Designing a minibinder against S-adenosylmethionine decarboxylase

The target was S-adenosylmethionine decarboxylase from Syntrophoarchaeum.

Target sequence: MVEVLKLGDVDAAFTEGGAWGLSTSIDLHGCDPQLIRDPEMIKRYIDELCDLIDMKPFGEMEIVYFGEKNDNGGYSVVQFIETSLISAHFVDRTNNGYIDVFSCKPYDPELVAKFSKEFFRADDMRVHTLIRG

Starting sequence of the 65-residue binder: REEIYKLIERLRKTKDKDEMRSLEMQLIDARFDYRKEHGEAARADMKIMIIEMLEAIEVAEKNIN

Folding the sequences together gives this model.
């Protein structure tokens, strides 16, 4: 974990700092290939993530596959939530996942990162938190 | 469901890496079944269960190493 804000710092930015939103970028390395190549597992991840951070999905989830299977291709997902959106891209060749959680409501970035790493059984991750405002 | 909490407790106590991996996969399926069965009403329970599971995984990793 490289640069993750603590929940207390997030709350202070919203209440005292005038922040509009929060973005967390999670780069997962060495994900389980069976999970990232299974669109149903990606759907489960997004649904559970929304439960974890108290965010309600808005509209249908879009999951599409781009590129060459078992090479430079991979699944991409977008889920609007009532407070913004969650998106992710997975790469078959590397087993890496690139997840963005953007919301105009505060959430715990460290918790999101830990859940994401555990769900996809990643070896390693890089995480950055950005206050928007 | 009580089944999920039983799996979490086994995860907290395990000293075997293969068992930890098996329990993690069982928990993925059990959480999915619970959410599917209870729908919107499950959301608060899902949050609590996920947090407790993550804590149990940390304990299991320490027990193994």
């Amino acid at each position: 974990m490289v640069e993750v804000l603590k929940l207390g710092d997030v709350d202070a930015a919203f209440t005292e700092g005038g922040a509009w939103g929060l973005s967390t970028s999670i780069d997962l390395h060495g994900c389980d290939p069976q999970l990232i190549r299974d669109p149903e597992m990606i759907k489960r991840y997004i649904d559970e993530l929304c439960d974890l951070i108290d965010m309600k999905p808005f509209g249908e989830m879009e999951i599409v596959y781009f590129g060459e299977k078992n090479d430079n291709g991979g699944y991409s997902v977008v889920q609007f939530i009532e407070t913004s959106l969650i998106s992710a891209h997975f790469v078959d060749r590397t087993n890496n996942g690139y997840i963005d959680v953007f919301s105009c409501k505060p959430y715990d970035p460290e918790l999101v990162a830990k859940f994401s790493k555990e769900f996809f059984r990643a070896d390693d991750m890089r995480v950055h938190t950005l206050i928007r405002g | 469901r009580e089944e999920i909490y039983k799996l979490i407790e086994r995860l907290r106590k395990t000293k075997d890496k293969d068992e930890m991996r098996s329990l993690e996969m069982q928990l993925i399926d059990a959480r999915f079944d619970y959410r599917k069965e209870h729908g919107e009403a499950a959301r608060a329970d899902m949050k609590i269960m996920i947090i407790e599971m993550l804590e149990a995984i940390e304990v299991a990793e320490k027990n193994i190493n």

All structures described here are computed models of the binder with its target, and all binding outcomes are predictions rather than measurements.

The first variant combined I57V and E58A in helix 3 of the binder, and predicted binding was improved. The smaller V57 rested against target E118 as I57 had, whereas A58 gave up the salt bridge between E58 and target K114. Elsewhere, binder M25 came to lie against target L35. The salt bridge was apparently expendable, although neither substitution could be credited alone. Both were carried into the parent sequence, the best design so far and the basis for the next variant.

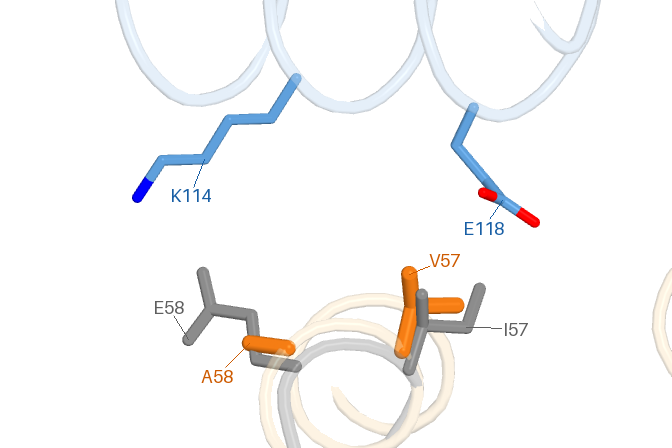
I57V and E58A beside target K114 and E118, with the old side chains in gray, the new ones in orange and the target residues in blue. These views use one predicted model apiece and draw its polar contacts as dashes; the text counts only contacts that most of the models share.

F32V, in helix 2, was computed to be strongly unfavorable. V32 still touched target R44, but binder R31 and R35 no longer packed against target E48 and D47, respectively, and binder M25 shifted from target L35 to M41. An aromatic ring offers an arginine a broad, flat surface, and the small, branched valine was probably a poor replacement.

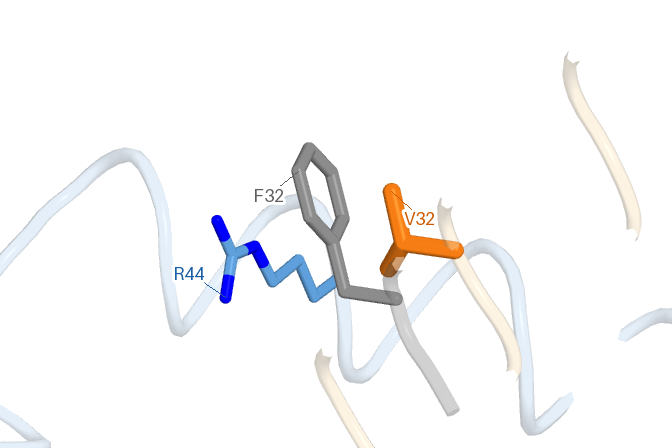
Binder substitution F32V next to target R44.

Pairing R35Y in helix 2 with R43F in helix 3 greatly reduced predicted binding. In the parent sequence, R35 formed salt bridges with target D47 and D51, while R43 paired with target D51 and hydrogen-bonded to the target backbone at C50 and M55. The variant could not be placed reliably on the target, so its contacts were unknown. Removing both positive charges from this acidic patch was a plausible cause.

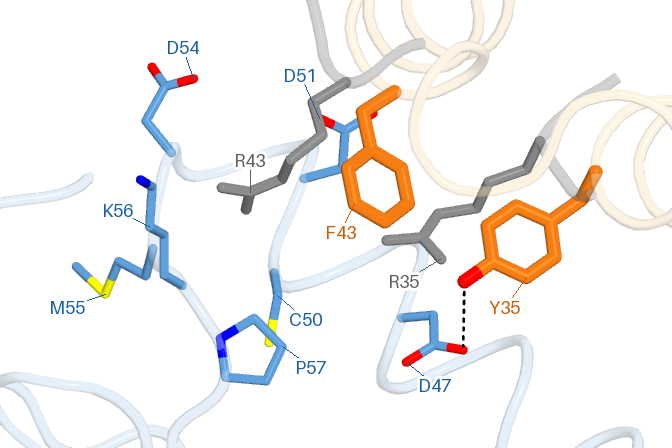
R35Y and R43F with the surrounding target residues, including D47, C50, D51 and M55.

With L54Y in helix 3, predicted binding was also greatly reduced. Binder L54 had nestled against target K114, F115 and E118, and no dependable arrangement of the complex emerged with tyrosine. The phenylalanine ring and the hydrocarbon stems of its charged neighbors offer a surface suited to leucine, perhaps with too little room for a rigid ring bearing a hydroxyl group.

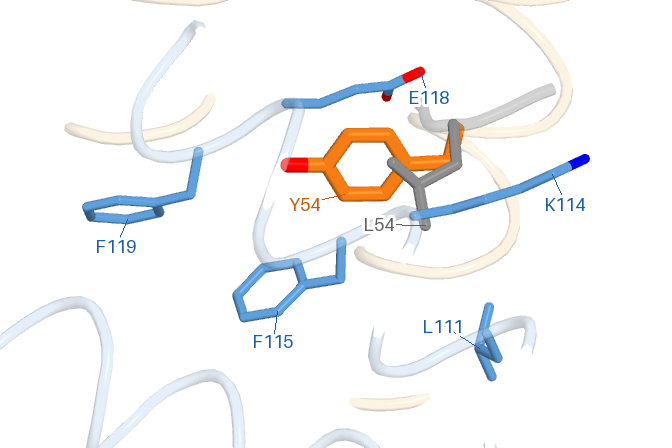
L54Y among target L111, K114, F115, E118 and F119.

The substitution R43Q left predicted binding essentially unchanged. Q43 preserved the hydrogen bonds to the target backbone at C50 and M55 and stayed against target D51, with a hydrogen bond in place of the salt bridge. This suggested that a hydrogen-bond donor with sufficient reach could serve here without a charge. The parent sequence kept R43.

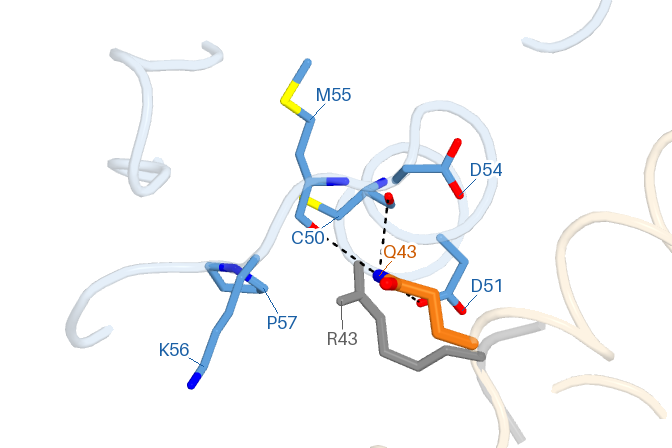
R43Q near target C50, D51 and the stretch from D54 to P57.

The next variant carried K47H and V57K, both in helix 3, and was computed to be highly unfavorable. Binder K47 had lain against target L52 and D54 and formed a salt bridge with the latter. H47 stayed against L52 and hydrogen-bonded to its backbone, but lost D54. Binder K57 added a salt bridge to the existing contact with target E118, yet brought its charge close to target R121. Either the lost pairing with D54 or the new repulsion could have outweighed the gains.

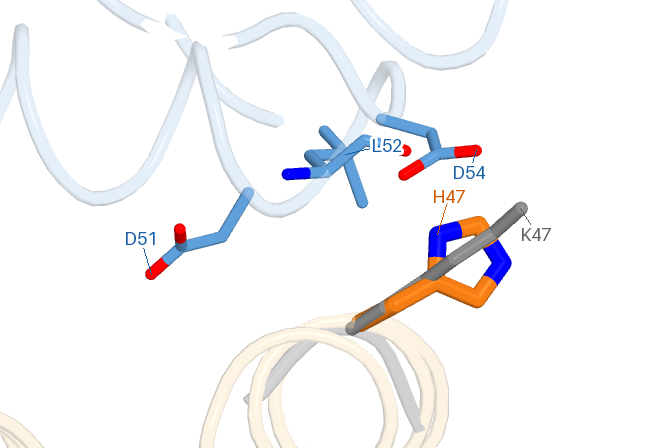
K47H beside target D51, L52 and D54.

Shortening a helix 2 arginine with R35A reduced predicted binding. Alanine made no lasting contact with the target, so the salt bridges to target D47 and D51 disappeared. Packing was also lost between binder R31 and target E48, and between binder M25 and target L35. The arginine thus seemed both to complement the aspartates and to help seat the rest of its helix.

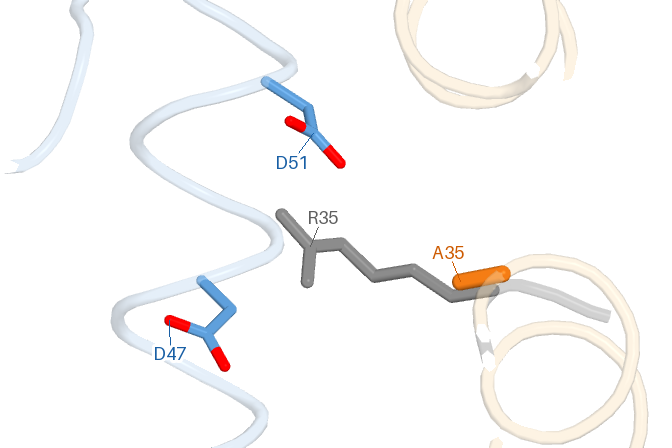
R35A opposite target D47 and D51.

L54Q was computed to be very unfavorable. Where leucine had fitted against target K114, F115 and E118, glutamine left the binder without a well-defined position on the target. Because glutamine is close to leucine in size, bulk alone could not account for both this result and that of L54Y. The site appeared to need a side chain that was nonpolar as well as moderate in size.

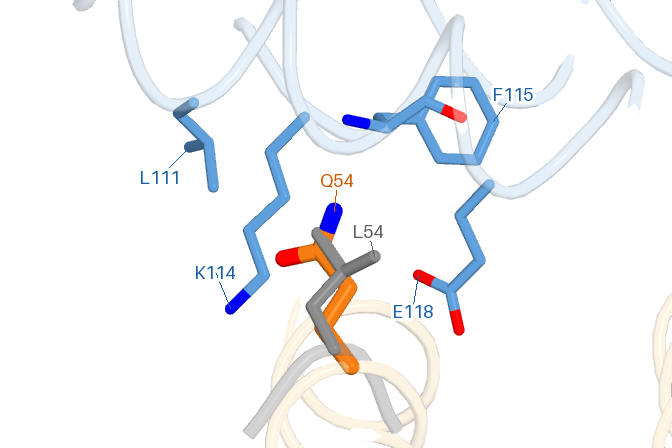
L54Q with target L111, K114, F115 and E118.

R1P, at the binder's amino terminus, greatly improved predicted binding. Neither arginine nor proline at this loop position made a persistent contact with the target, so the contacts did not explain the result. Proline restricts the backbone and is often accommodated just ahead of a helix, but any benefit to the binder's own fold remained conjecture. R1P became part of the parent sequence.

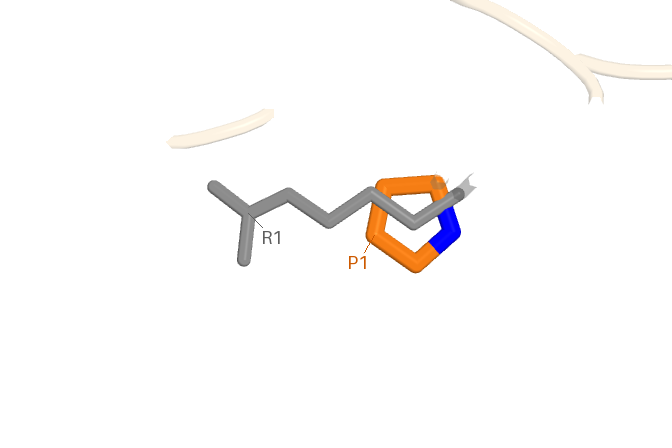
R1P in the binder, with no target residue near enough to be shown.

Predicted binding was reduced when E24P in helix 2 was combined with K47H. Binder E24 had touched target E118 despite their like charges, and P24 lay against target R121 instead. H47 again hydrogen-bonded to the backbone of target L52 and gave up the salt bridge with target D54. That loss may have contributed, as may the tendency of proline to disrupt a helix, but the two effects were not separated.

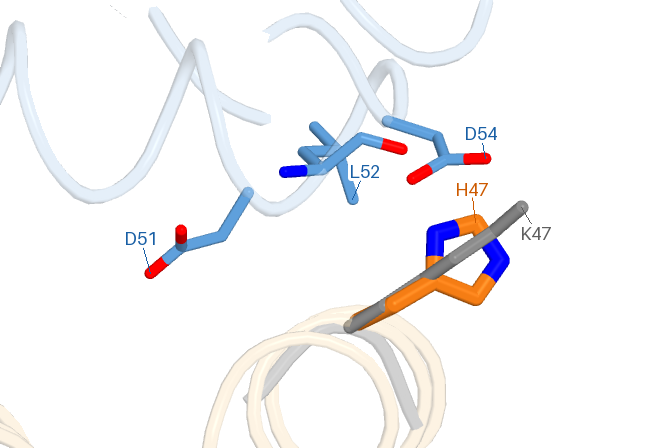
The K47H substitution of this pair, with target D51, L52 and D54.

The helix 2 substitution R31F was computed to be strongly unfavorable. Binder R31 had stretched along target E48 and formed a salt bridge with it, whereas F31 only grazed that residue. Binder R43 also lost its hydrogen bond to the backbone of target C50. Although target F115 and F119 lay nearby, an aromatic ring apparently could not replace a long, positive side chain matched to the glutamate.

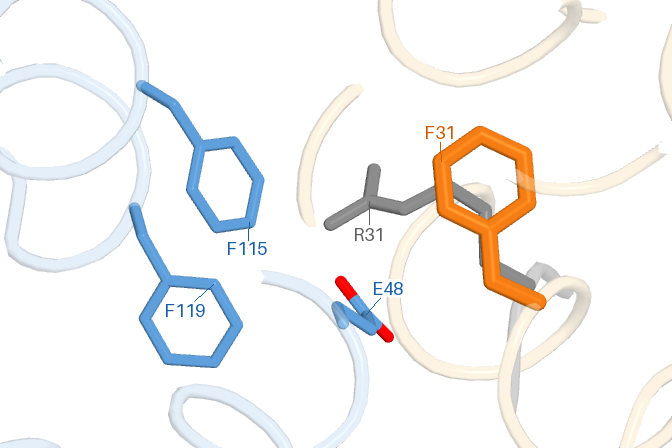
R31F near target E48, F115 and F119.

Together, R35M in helix 2 and M46I in helix 3 greatly reduced predicted binding. In the current parent sequence, R35 lay against target D47 and paired with D51, while binder M46 covered target E48 and D51. Each new side chain made only glancing contact with D51. Methionine lacks the charge of arginine, and isoleucine lacks the reach of methionine, so either substitution might have loosened the fit against this acidic helix.

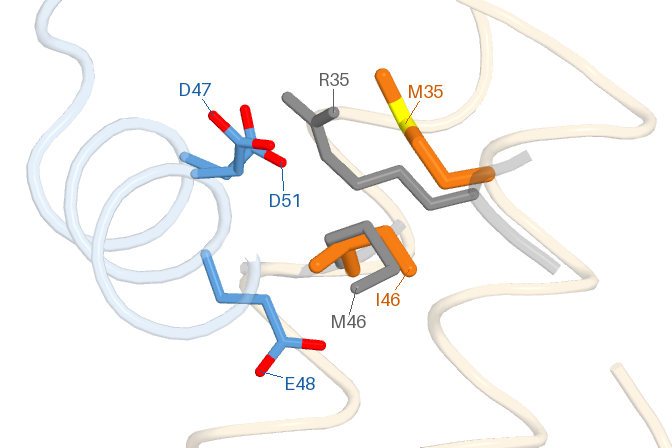
R35M and M46I facing target D47, E48 and D51.

A variant with M25I and D29W, both in helix 2, was computed to be unfavorable. Binder M25 had rested on target R121, and binder D29 had formed a salt bridge with target R44. Neither replacement kept a stable contact, and binder R31 lost its packing against target E48. Tryptophan can stack on arginine, but no such interaction arose to replace the charge pair. How the cost was divided between the substitutions was unknown.

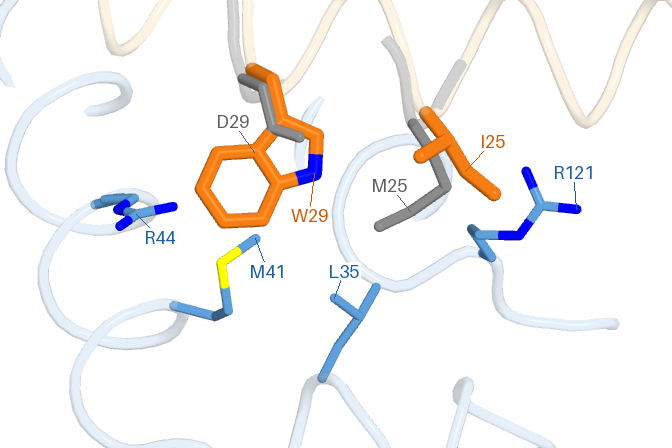
M25I and D29W with target L35, M41, R44 and R121.

Introducing I50Q and M53K into helix 3 reduced predicted binding by a wide margin. Binder I50 had sat against target E48, L52 and F115. Q50 kept the first two and hydrogen-bonded to the backbone of E48, but lost F115, while binder position 53 remained at the fringe of target E118. Binder R31 and K47 also lost packing against target E48 and D54, respectively. The departure from F115 may have mattered, although an effect of K53 could not be excluded.

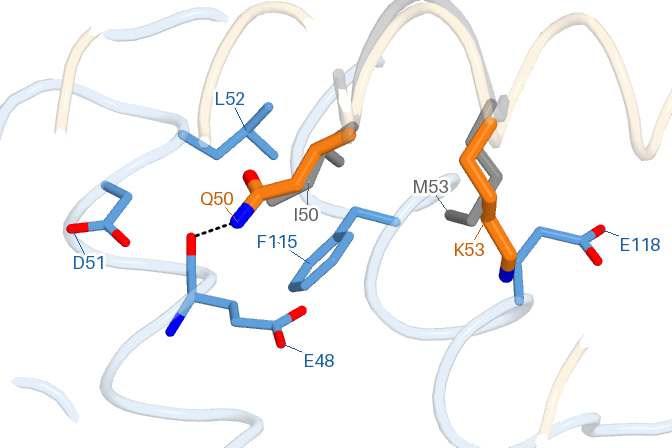
I50Q and M53K alongside target E48, D51, L52, F115 and E118.

On its own, R35L greatly reduced predicted binding. The leucine scarcely reached target D47 and could not reproduce the salt bridge with target D51. Binder R43 acquired a salt bridge with D47 but lost its hydrogen bonds to the target backbone at C50 and M55. A nonpolar group beside the aspartates therefore seemed to disturb the neighboring polar network as well.

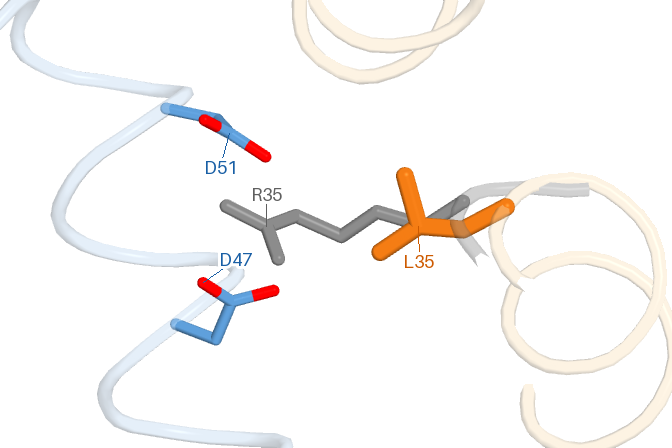
Binder substitution R35L beside target D47 and D51.

The combination of M25Q and R31Y in helix 2 was computed to be highly unfavorable. It replaced the methionine that touched target R121 and the arginine that paired with target E48, and the resulting complex was too uncertain for new contacts to be assigned. Given the result for R31F, losing R31 was a likely cause, though M25Q may have added to it.

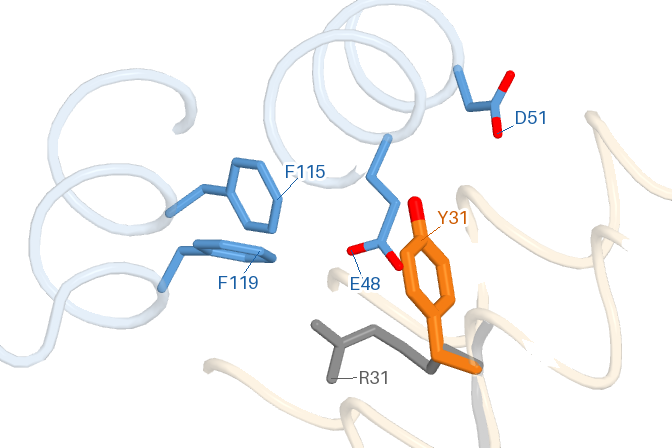
R31Y near target E48, D51, F115 and F119, with the variant superimposed on the pose of the parent sequence.

Predicted binding was about the same after K47R. Binder R47 remained against target L52 and hydrogen-bonded to its backbone, but no longer paired with target D54, which formed a salt bridge with binder R43 instead. This handover may explain why the substitution was tolerated, since no such compensation appeared in the variants containing K47H. The parent sequence retained K47.

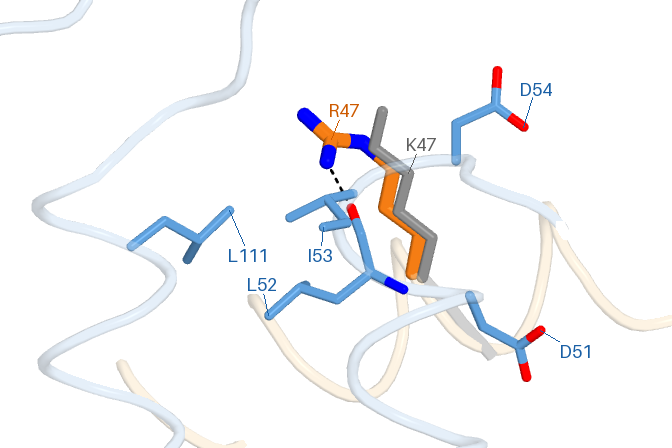
K47R among target D51, L52, I53, D54 and L111.

R35Q caused a large reduction in predicted binding. Q35 only brushed target D51, without the arginine's salt bridge or its contact with target D47, and binder R31 again lost its packing against target E48. Glutamine had been an adequate stand-in for arginine at binder position 43, but polarity was not enough here. Together with R35A and R35L, this pointed to a need for positive charge and long reach at position 35.

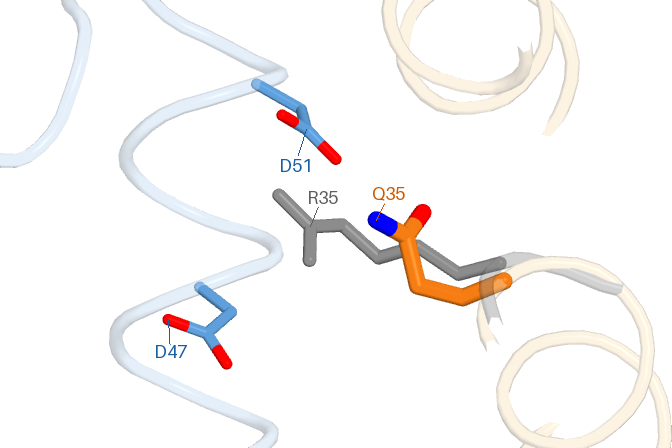
R35Q facing target D47 and D51.

E24M in helix 2 and I50N in helix 3 were together computed to be favorable. M24 removed a negative charge from beside target E118 and lay against both E118 and target R121, which binder M25 no longer touched. N50 gave up the isoleucine's packing against target E48 and L52, but hydrogen-bonded to E48 and, unlike Q50, stayed against target F115. Binder I28 gained contacts with target L35 and F119, while binder E61 came near the like charge of target E118. Relief of repulsion at position 24 and the new hydrogen bond were both plausible benefits, but neither substitution was tried alone. Both were kept.

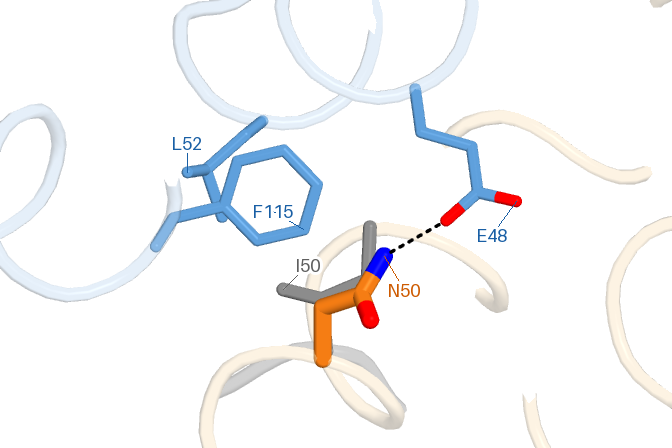
I50N with target E48, L52 and F115.

This variant was the best design overall. It carried R1P, E24M, I50N, I57V and E58A, and its predicted binding was greatly improved over that of the starting sequence, with a confidently modeled interface.

Final sequence: PEEIYKLIERLRKTKDKDEMRSLMMQLIDARFDYRKEHGEAARADMKIMNIEMLEAVAVAEKNIN

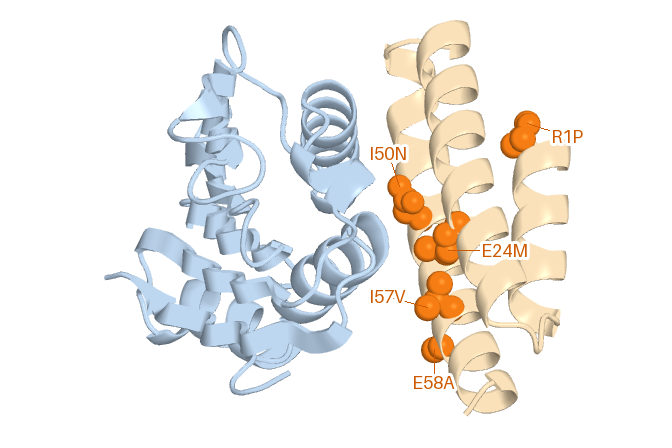
The whole final complex, with the target in pale blue, the binder in pale orange and the side chains that differ from the starting sequence as orange spheres.

Against this target, the predictions favored a binder whose helices 2 and 3 met the acidic residues D47, E48, D51 and D54 with long, mostly positive side chains. Arginine was preferred at binder positions 31 and 35, where every variant with a replacement had reduced predicted binding. Position 43 accepted arginine or glutamine, both of which hydrogen-bonded to the target backbone, and position 47 accepted lysine or arginine. Target R44 was best served by the aromatic F32 of the binder. Binder D29, paired with that arginine, and binder M46, lying across target E48 and D51, also seemed worth keeping, although each was changed only alongside another residue.

Around target F115 and E118, the predictions favored mainly nonpolar binder side chains, above all leucine at position 54. Paired substitutions supported methionine at 24, valine at 57, alanine at 58 and an asparagine at 50 that reached both target E48 and F115. Proline was favored at position 1 for reasons the interface did not reveal. The changes to avoid, according to the predictions, were removing the charge at binder position 31 or 35, shrinking F32 to valine, and placing a polar or bulky aromatic side chain at position 54.